# Nanobody variants against the ribosomal silencing factor RsfS

Target, bacterial RsfS: MDRKAFVEKIVKILDDKKAENISALDVRGLTSLADYFIIATANSETHAKALSDYIEEEIKKQTGELPHHVEGREYNRWVVLDYGDVIVHIMLPEVRDYYGIDWLWADAKKVF

Starting nanobody (the binder), numbered sequentially along the chain: EVQLVESGGGLVQAGGSLRLSCVASGITLNSYIMAWYRQPPGNERDWVATIFGDGTFYADSVKGRFTVSRDNAKNTLYLQMNSLEPEDTATYYCWDNARDIWGQGTLVTVSS

Backbone model:
Amino acid sequence: MDRKAFVEKIVKILDDKKAENISALDVRGLTSLADYFIIATANSETHAKALSDYIEEEIKKQTGELPHHVEGREYNRWVVLDYGDVIVHIMLPEVRDYYGIDWLWADAKKVF
Amino acid sequence: EVQLVESGGGLVQAGGSLRLSCVASGITLNSYIMAWYRQPPGNERDWVATIFGDGTFYADSVKGRFTVSRDNAKNTLYLQMNSLEPEDTATYYCWDNARDIWGQGTLVTVSS
């Protein structure tokens, strides 16, 4: 699947499920971790869980892809879905600047 | 029981170096995101450095002087601190995102 189209699918799911401050970032040339980061804010642990569950379910259904690694689902304060070249971050508002979210945005170019 | 234990703190002269260790017990340390924070006396806890997969990120105040690394075989996260300044005096904590747990802290005192 075209990887920008893959990013767009995830952004649309996040938007449809009312995540806030959705950013899709092109991190190629800034890090070897991935090509794209998708960052979104959930308003609660329950909302973060719902967002991550919806993404995983819909992406599997539409594309057959599963995350290579998933982290943070026990507490749902900073959930990571790692699809290899695309990494999705779902964070509570207090996690953003306090736990290091600033490094994700400082050097990255927006995709949209 | 799952625990993080920091060690390696102590008294050091300005310009000196220390290496902090954070050892995990009760788990295999395979978290995608781990970080170091510090709490200066009488102040709030500040972010210092994050390891994110194979990538590393640093607060501006420590960039170029501190290095975060991890040894999965030893179940340990490290913080190498060089060119220490009195302003680096703080209790240093490690944090594991996957389980949202903190260590007890190790005190670093930098004298002029």

All structures and effects described here come from computation, and none has been measured in the laboratory.

## Around target E71 and W78

The first variant changes G to S at position 55 (CDR2) and A to F at position 98 (CDR3). It ranks worse than the template, meaning the best design so far, here the starting nanobody. Binder G55 only grazes target L33, and A98 rests against target E71. The variant cannot be placed reliably on the target. A phenyl ring may crowd the glutamate, but the serine could also be responsible.

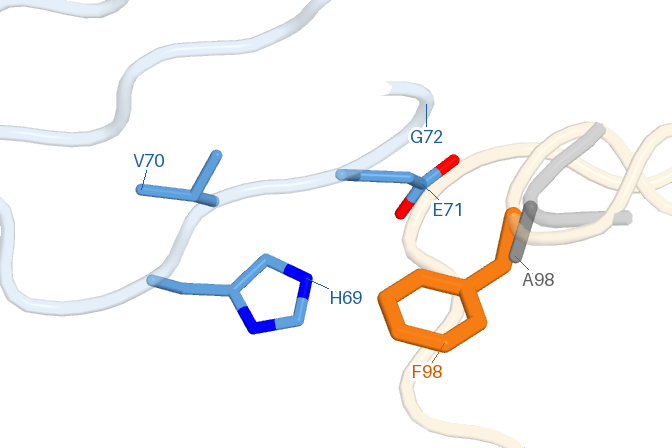
A to F at binder position 98 near target H69, V70, E71 and G72, with the old side chain in gray, the new one in orange and target residues in blue. The close-ups each come from a single predicted structure, whose polar contacts are dashed; the text follows the consensus of the predictions, so the two can differ.

Substituting W to T at position 95, in CDR3, is predicted to destabilize the complex severely. The tryptophan lies against target W78 and Y99, and with threonine no dependable binding mode emerges. A short, polar side chain probably cannot replace the broad ring surface that meets these aromatics.

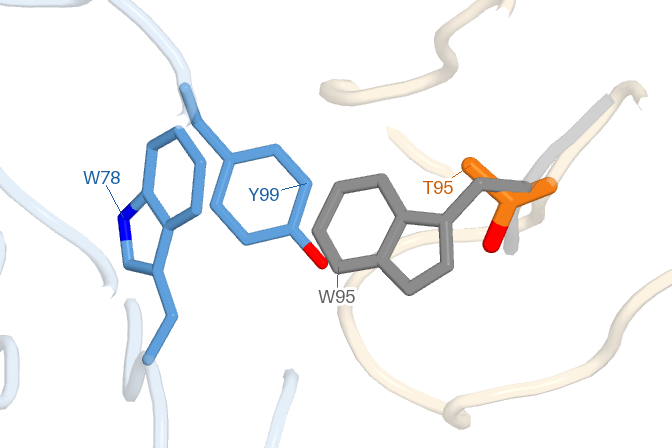
W to T at binder position 95, with target W78 and Y99.

With T to I at position 50, in CDR2, predicted binding is essentially unchanged. Threonine has no consistent partner, whereas isoleucine reaches target W78. Binder F52 also gains contact with W78 but loses target I87, so packing seems to be redistributed without net benefit. The template keeps T50.

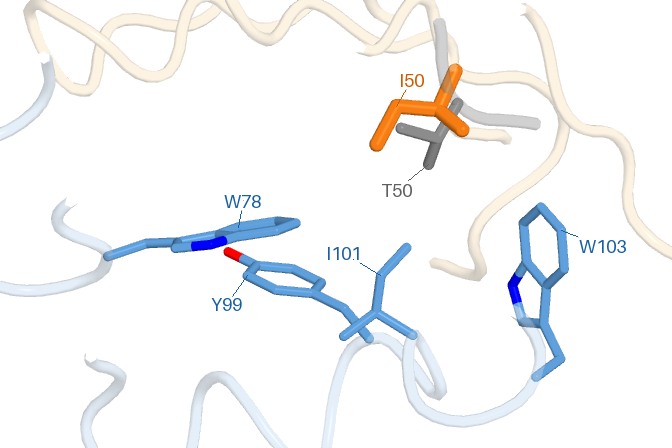
T to I at binder position 50, with target W78, Y99, I101 and W103.

The variant with N to F at position 97, in CDR3, comes out far behind in the prediction. Asparagine hydrogen-bonds to target E71 and to the backbone of target W78, and also packs against that residue. Phenylalanine cannot form such bonds, which may be why the variant's position on the target is uncertain.

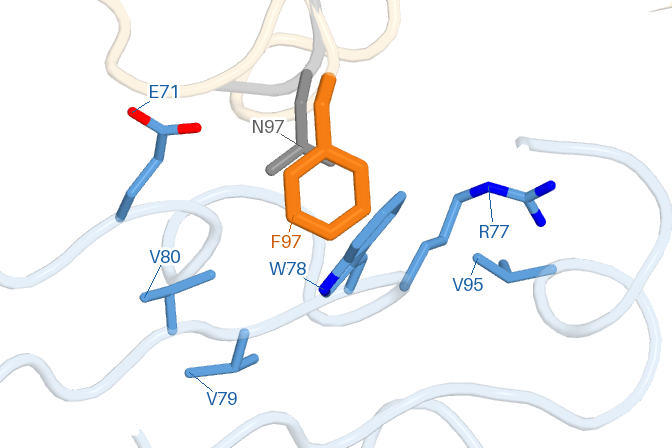
N to F at binder position 97, superposed on the template's pose, with target E71, R77, W78 and V80.

The modelled interface deteriorates sharply on changing I to W at position 33, in CDR1. Isoleucine sits against target W78 while its backbone hydrogen-bonds to target E71. The variant yields no credible arrangement of the complex, suggesting that an indole is too large for this spot on the target's strands.

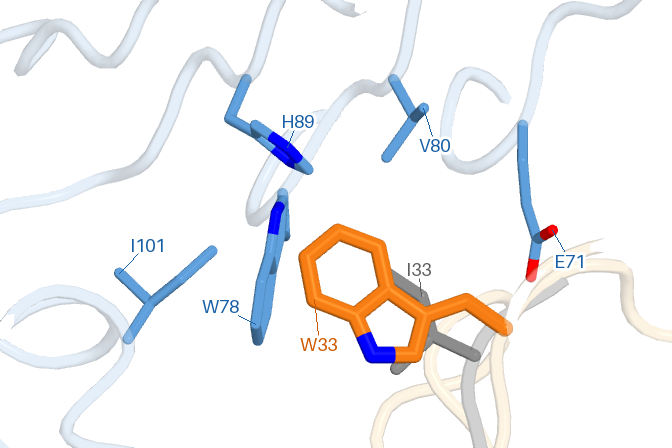
I to W at binder position 33, with target E71, W78, V80 and H89.

## CDR3 and CDR2 beside the target's helices and loops

D to F at position 100, in CDR3, is predicted to stabilize the complex. Aspartate forms a salt bridge with target R77 and touches target Y75. Phenylalanine instead packs against R77 and the helical target residues V95 and Y99. Binder R45 and W102 also gain packing with target Y98, and binder F52 with target I101. Covering this largely nonpolar patch appears to be worth more than the ion pair. The variant becomes the template.

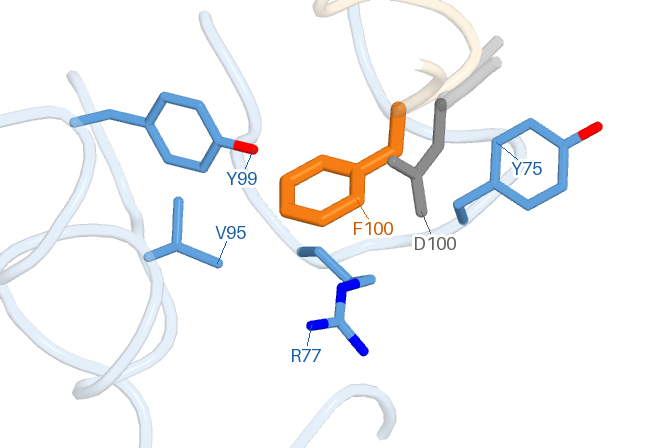
D to F at binder position 100, with target Y75, R77, V95 and Y99.

Combining F to M at position 57 (CDR2) with R to I at position 99 (CDR3) greatly reduces predicted binding. In the current template, binder F57 contacts target T31 and W105, and binder R99 lies along target Y75. The variant has no well-defined placement. Both substitutions remove a flat group suited to lying against an aromatic ring, and their effects cannot be separated.

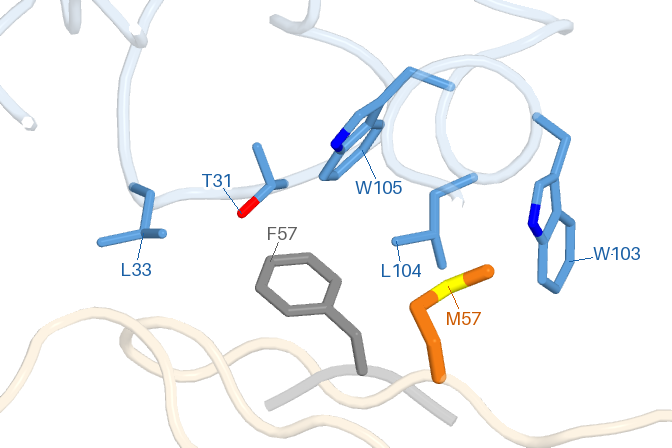
F to M at binder position 57, with target T31, L33, W103, L104 and W105.

## CDR1 and CDR3 along the target's strands

A variant carrying Y to W at position 32 (CDR1) and N to L at position 97 ranks much worse. Binder Y32 covers target H69, E71, V80 and D82, hydrogen-bonding to D82 and, through its backbone, to E71. Tryptophan lacks the tyrosine hydroxyl, and leucine lacks the amide with which N97 binds target E71 and W78. Either loss could explain why no reliable complex is obtained.

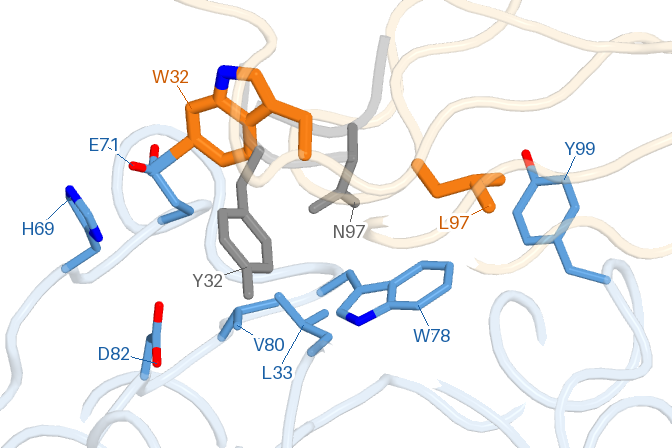
Y to W at binder position 32 and N to L at position 97, with target H69, E71, W78, V80 and D82.

Predicted binding is reduced by S to H at position 31 (CDR1) together with G to Y at position 53 (CDR2). Binder S31 just brushes target E71, as G53 does target L33, and the variant's orientation is unresolved. Such marginal contacts explain little. The rings may lack room, or CDR2 may need the backbone freedom of glycine.

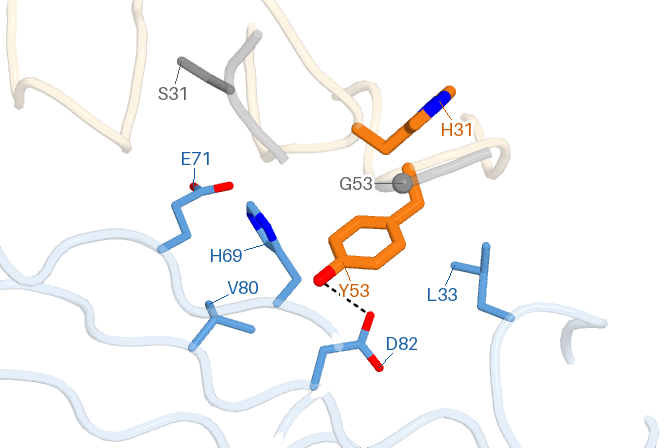
G to Y at binder position 53 and S to H at position 31, with target L33, H69, E71 and D82.

The pairing of Y to S at position 32 and I to L at position 33 comes out behind in the prediction. Serine keeps the backbone hydrogen bond to target E71 but gives up the tyrosine's packing and its bond to target D82. Leucine still meets target W78, though its backbone no longer binds E71. Binder N97 also loses its bond to the W78 backbone, and F52 its contact with target I101. The CDR1 side chains may therefore help position the neighbouring loops.

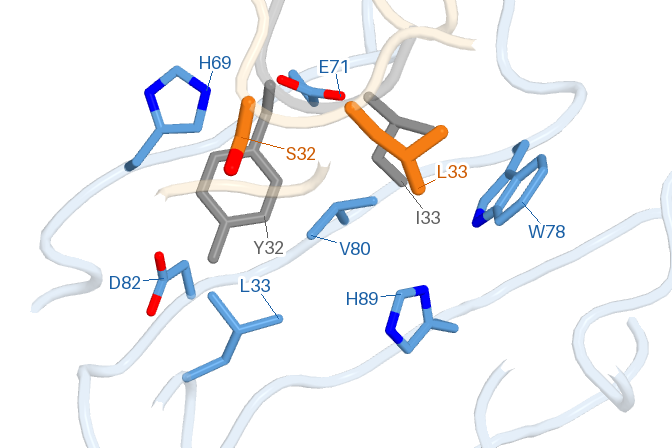
Y to S at binder position 32 and I to L at position 33, with target H69, E71, W78, V80 and D82.

With A to I at position 98 and F to L at position 100, the modelled interface deteriorates. Both residues keep their partners: target E71 for position 98, and target R77, V95 and Y99 for position 100. The losses lie elsewhere, in the backbone bond from binder I33 to E71 and in the packing of binder R45 and F52 against target Y98 and I101, respectively. Either change in shape might shift how the nanobody sits.

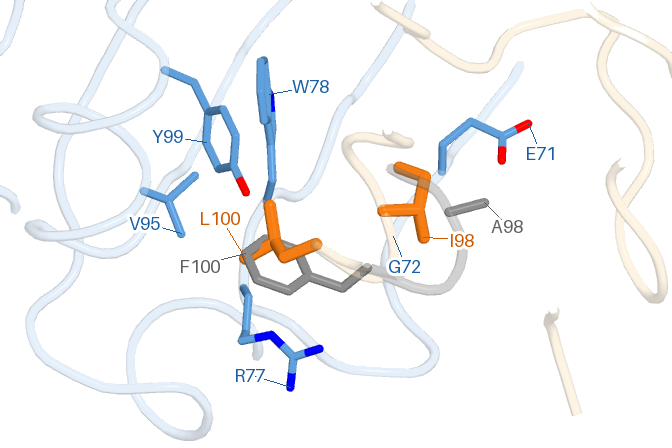
F to L at binder position 100 and A to I at position 98, with target E71, R77, V95 and Y99.

## CDR2 near target L33 and CDR1 near target D82

On its own, F to S at position 57 ranks worse. The phenyl ring lies against target T31 and W105, and the serine variant settles into no clear binding mode. Together with the earlier methionine variant, this suggests that an aromatic side chain suits this position.

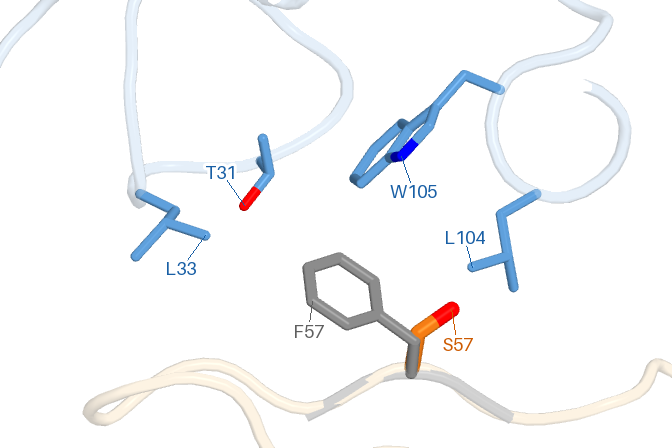
F to S at binder position 57, superposed on the template's pose, with target T31, L33, L104 and W105.

Predicted binding is improved by F to L at position 52 (CDR2) combined with R to Y at position 99. Leucine retains target L33 and H89 but gives up the phenylalanine's contacts with target F37 and I101. The new binder Y99 only skims target Y75, where arginine had packed, and binder R45 loses its packing against target Y98. The contacts do not explain the gain, and neither substitution can be credited alone. Both enter the template.

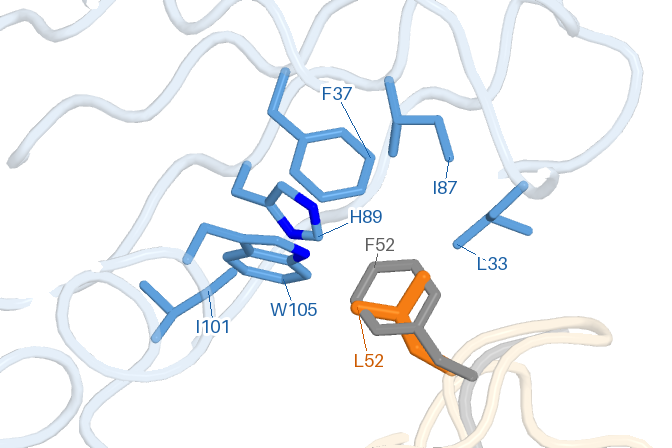
F to L at binder position 52, with target L33, F37, I87, H89 and I101.

Y to H at position 32 with F to T at position 100 is predicted to destabilize the complex strongly. No trustworthy placement is found. Histidine may be too short to reach target D82 as tyrosine does, and threonine offers little surface to target R77, V95 and Y99. Either could account for the result.

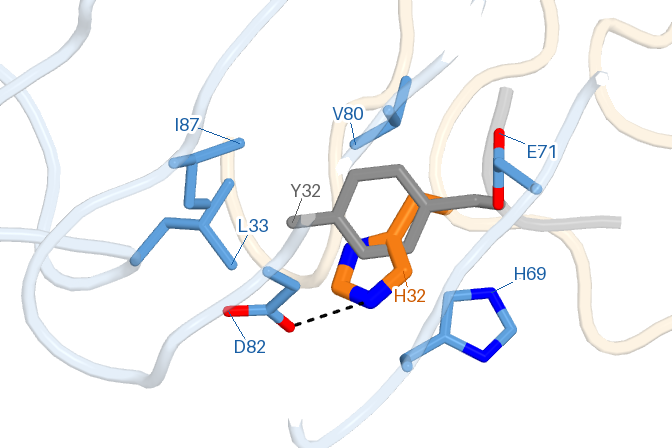
Y to H at binder position 32, with target H69, E71, V80 and D82.

## The neighbourhoods of target E71 and H89

N to S at position 30, in CDR1, leaves predicted binding about where it was. Asparagine makes only glancing contact with target H69 and E71, and serine has no persistent partner, as befits a peripheral position. Binder F57 loses a contact with target L104, at no evident cost. The template is retained.

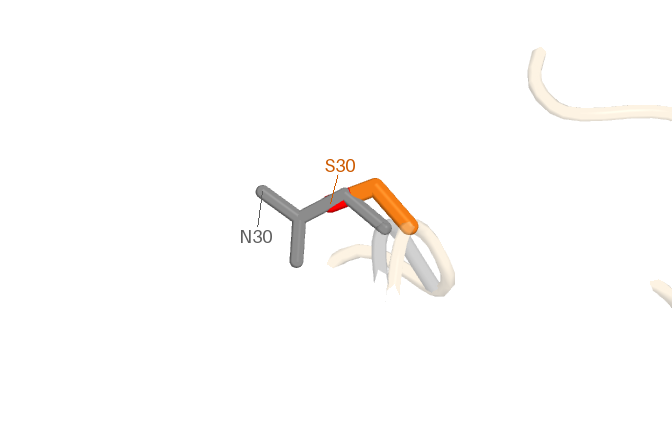
N to S at binder position 30, with no target residue near enough to be drawn.

The variant with S to L at position 31 comes out ahead in the prediction. Like serine, leucine makes only faint contact with target E71. The other change is that binder D96 moves close to E71, an approach of like charges that should be unfavorable. The contacts therefore give no reason for the improvement. L31 is carried forward.

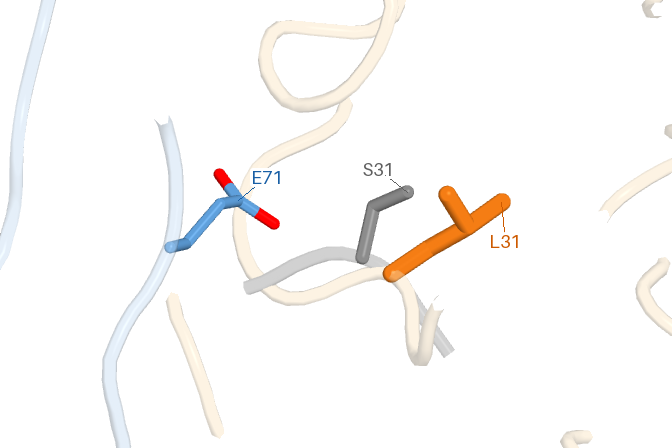
S to L at binder position 31, with target E71.

Changing L to E at position 52 reduces predicted binding drastically. Leucine packs against target L33 and H89, while the glutamate variant cannot be positioned with any certainty. The likely cause is the cost of burying a charge in a mostly hydrophobic site that accepts both phenylalanine and leucine.

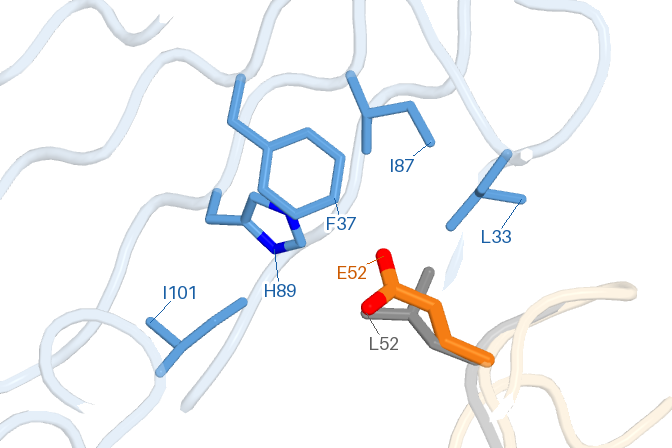
L to E at binder position 52, superposed on the template's pose, with target L33, F37, I87, H89 and I101.

N to M at position 97 ranks far worse. Methionine packs against target E71 and W78 but makes none of the asparagine's hydrogen bonds. The backbone bond from binder I33 to E71 disappears, as does the packing of binder Y37 and F57 against target Y98 and L104, respectively. Binder Y99 gains contact with target E74. As with phenylalanine and leucine here, nonpolar bulk seems unable to replace the amide.

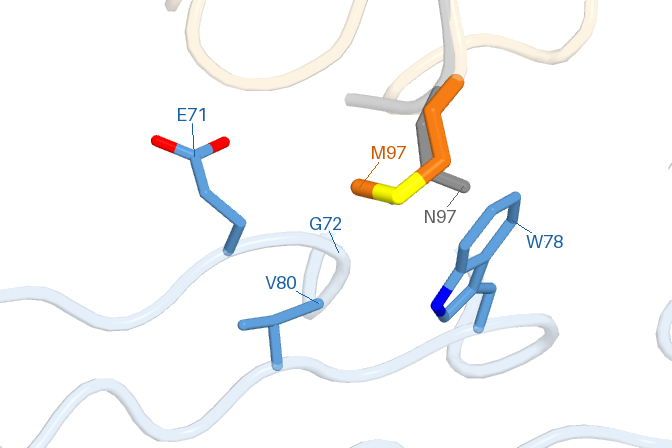
N to M at binder position 97, with target E71, G72, W78 and V80.

The modelled interface improves with N to S at position 30 plus A to S at position 98. Position 30 remains marginal, near target H69 and E71. Where alanine simply packed against E71, S98 hydrogen-bonds to it through both backbone and side chain. Binder Y32 and I33 lose their backbone bonds to E71, and binder D96 no longer lies close to it. Because S30 alone was neutral in an earlier template, S98 is the more likely source of the gain. Both substitutions are kept.

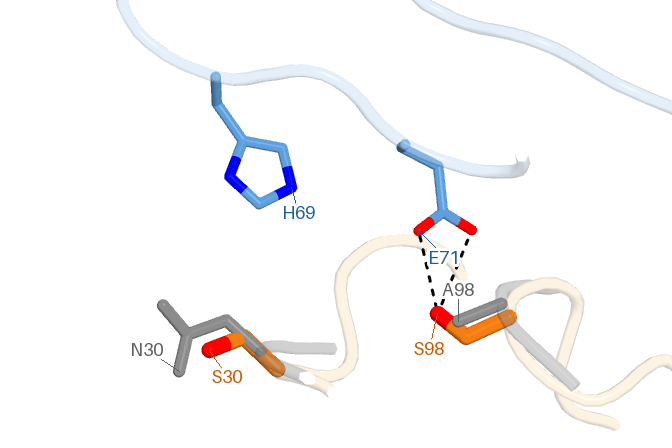
A to S at binder position 98 and N to S at position 30, with target H69 and E71.

## The interface as a whole

The best design carries S30, L31, L52, S98, Y99 and F100. It ranks far better than the starting nanobody, and its interface is modelled with confidence.

Its sequence is: EVQLVESGGGLVQAGGSLRLSCVASGITLSLYIMAWYRQPPGNERDWVATILGDGTFYADSVKGRFTVSRDNAKNTLYLQMNSLEPEDTATYYCWDNSYFIWGQGTLVTVSS

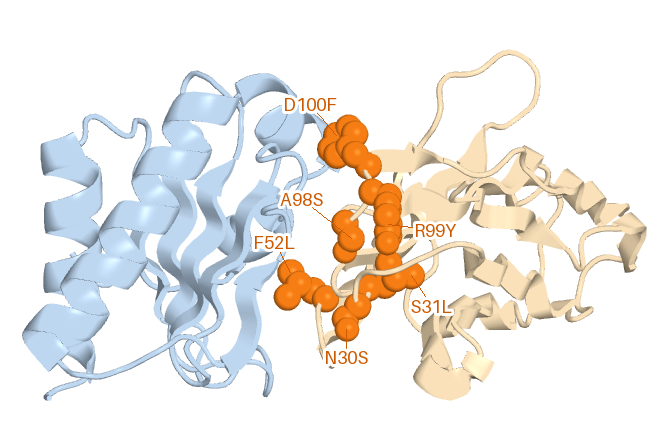
The whole final complex, with the target in pale blue, the binder in pale orange and side chains that differ from the start as orange spheres.

The predictions favor compact hydrogen-bonding side chains facing target E71: asparagine at binder position 97, which also binds the backbone of target W78, and probably serine at 98. Nearby, they favor tyrosine at 32 for target H69 and D82, although that residue was only ever replaced alongside another.

Around this polar region, the predictions favor hydrophobic packing. Binder I33 and W95 meet target W78, while W95 and F100 meet target Y99, with F100 also covering target R77 and V95. Leucine at 52 and phenylalanine at 57 suit the area around target L33. The unvaried framework residues Y37, W47 and W102 add aromatic contacts with helical target residues Y98, Y99 and W103. Binder L31 and Y99 come from improved variants, but their contribution is unexplained.

The changes to avoid, according to the predictions, are a nonpolar residue at 97, a small polar one at 95 or 57, tryptophan at 33, a negative charge at 52 or 100, and possibly added hydrophobic bulk at 98.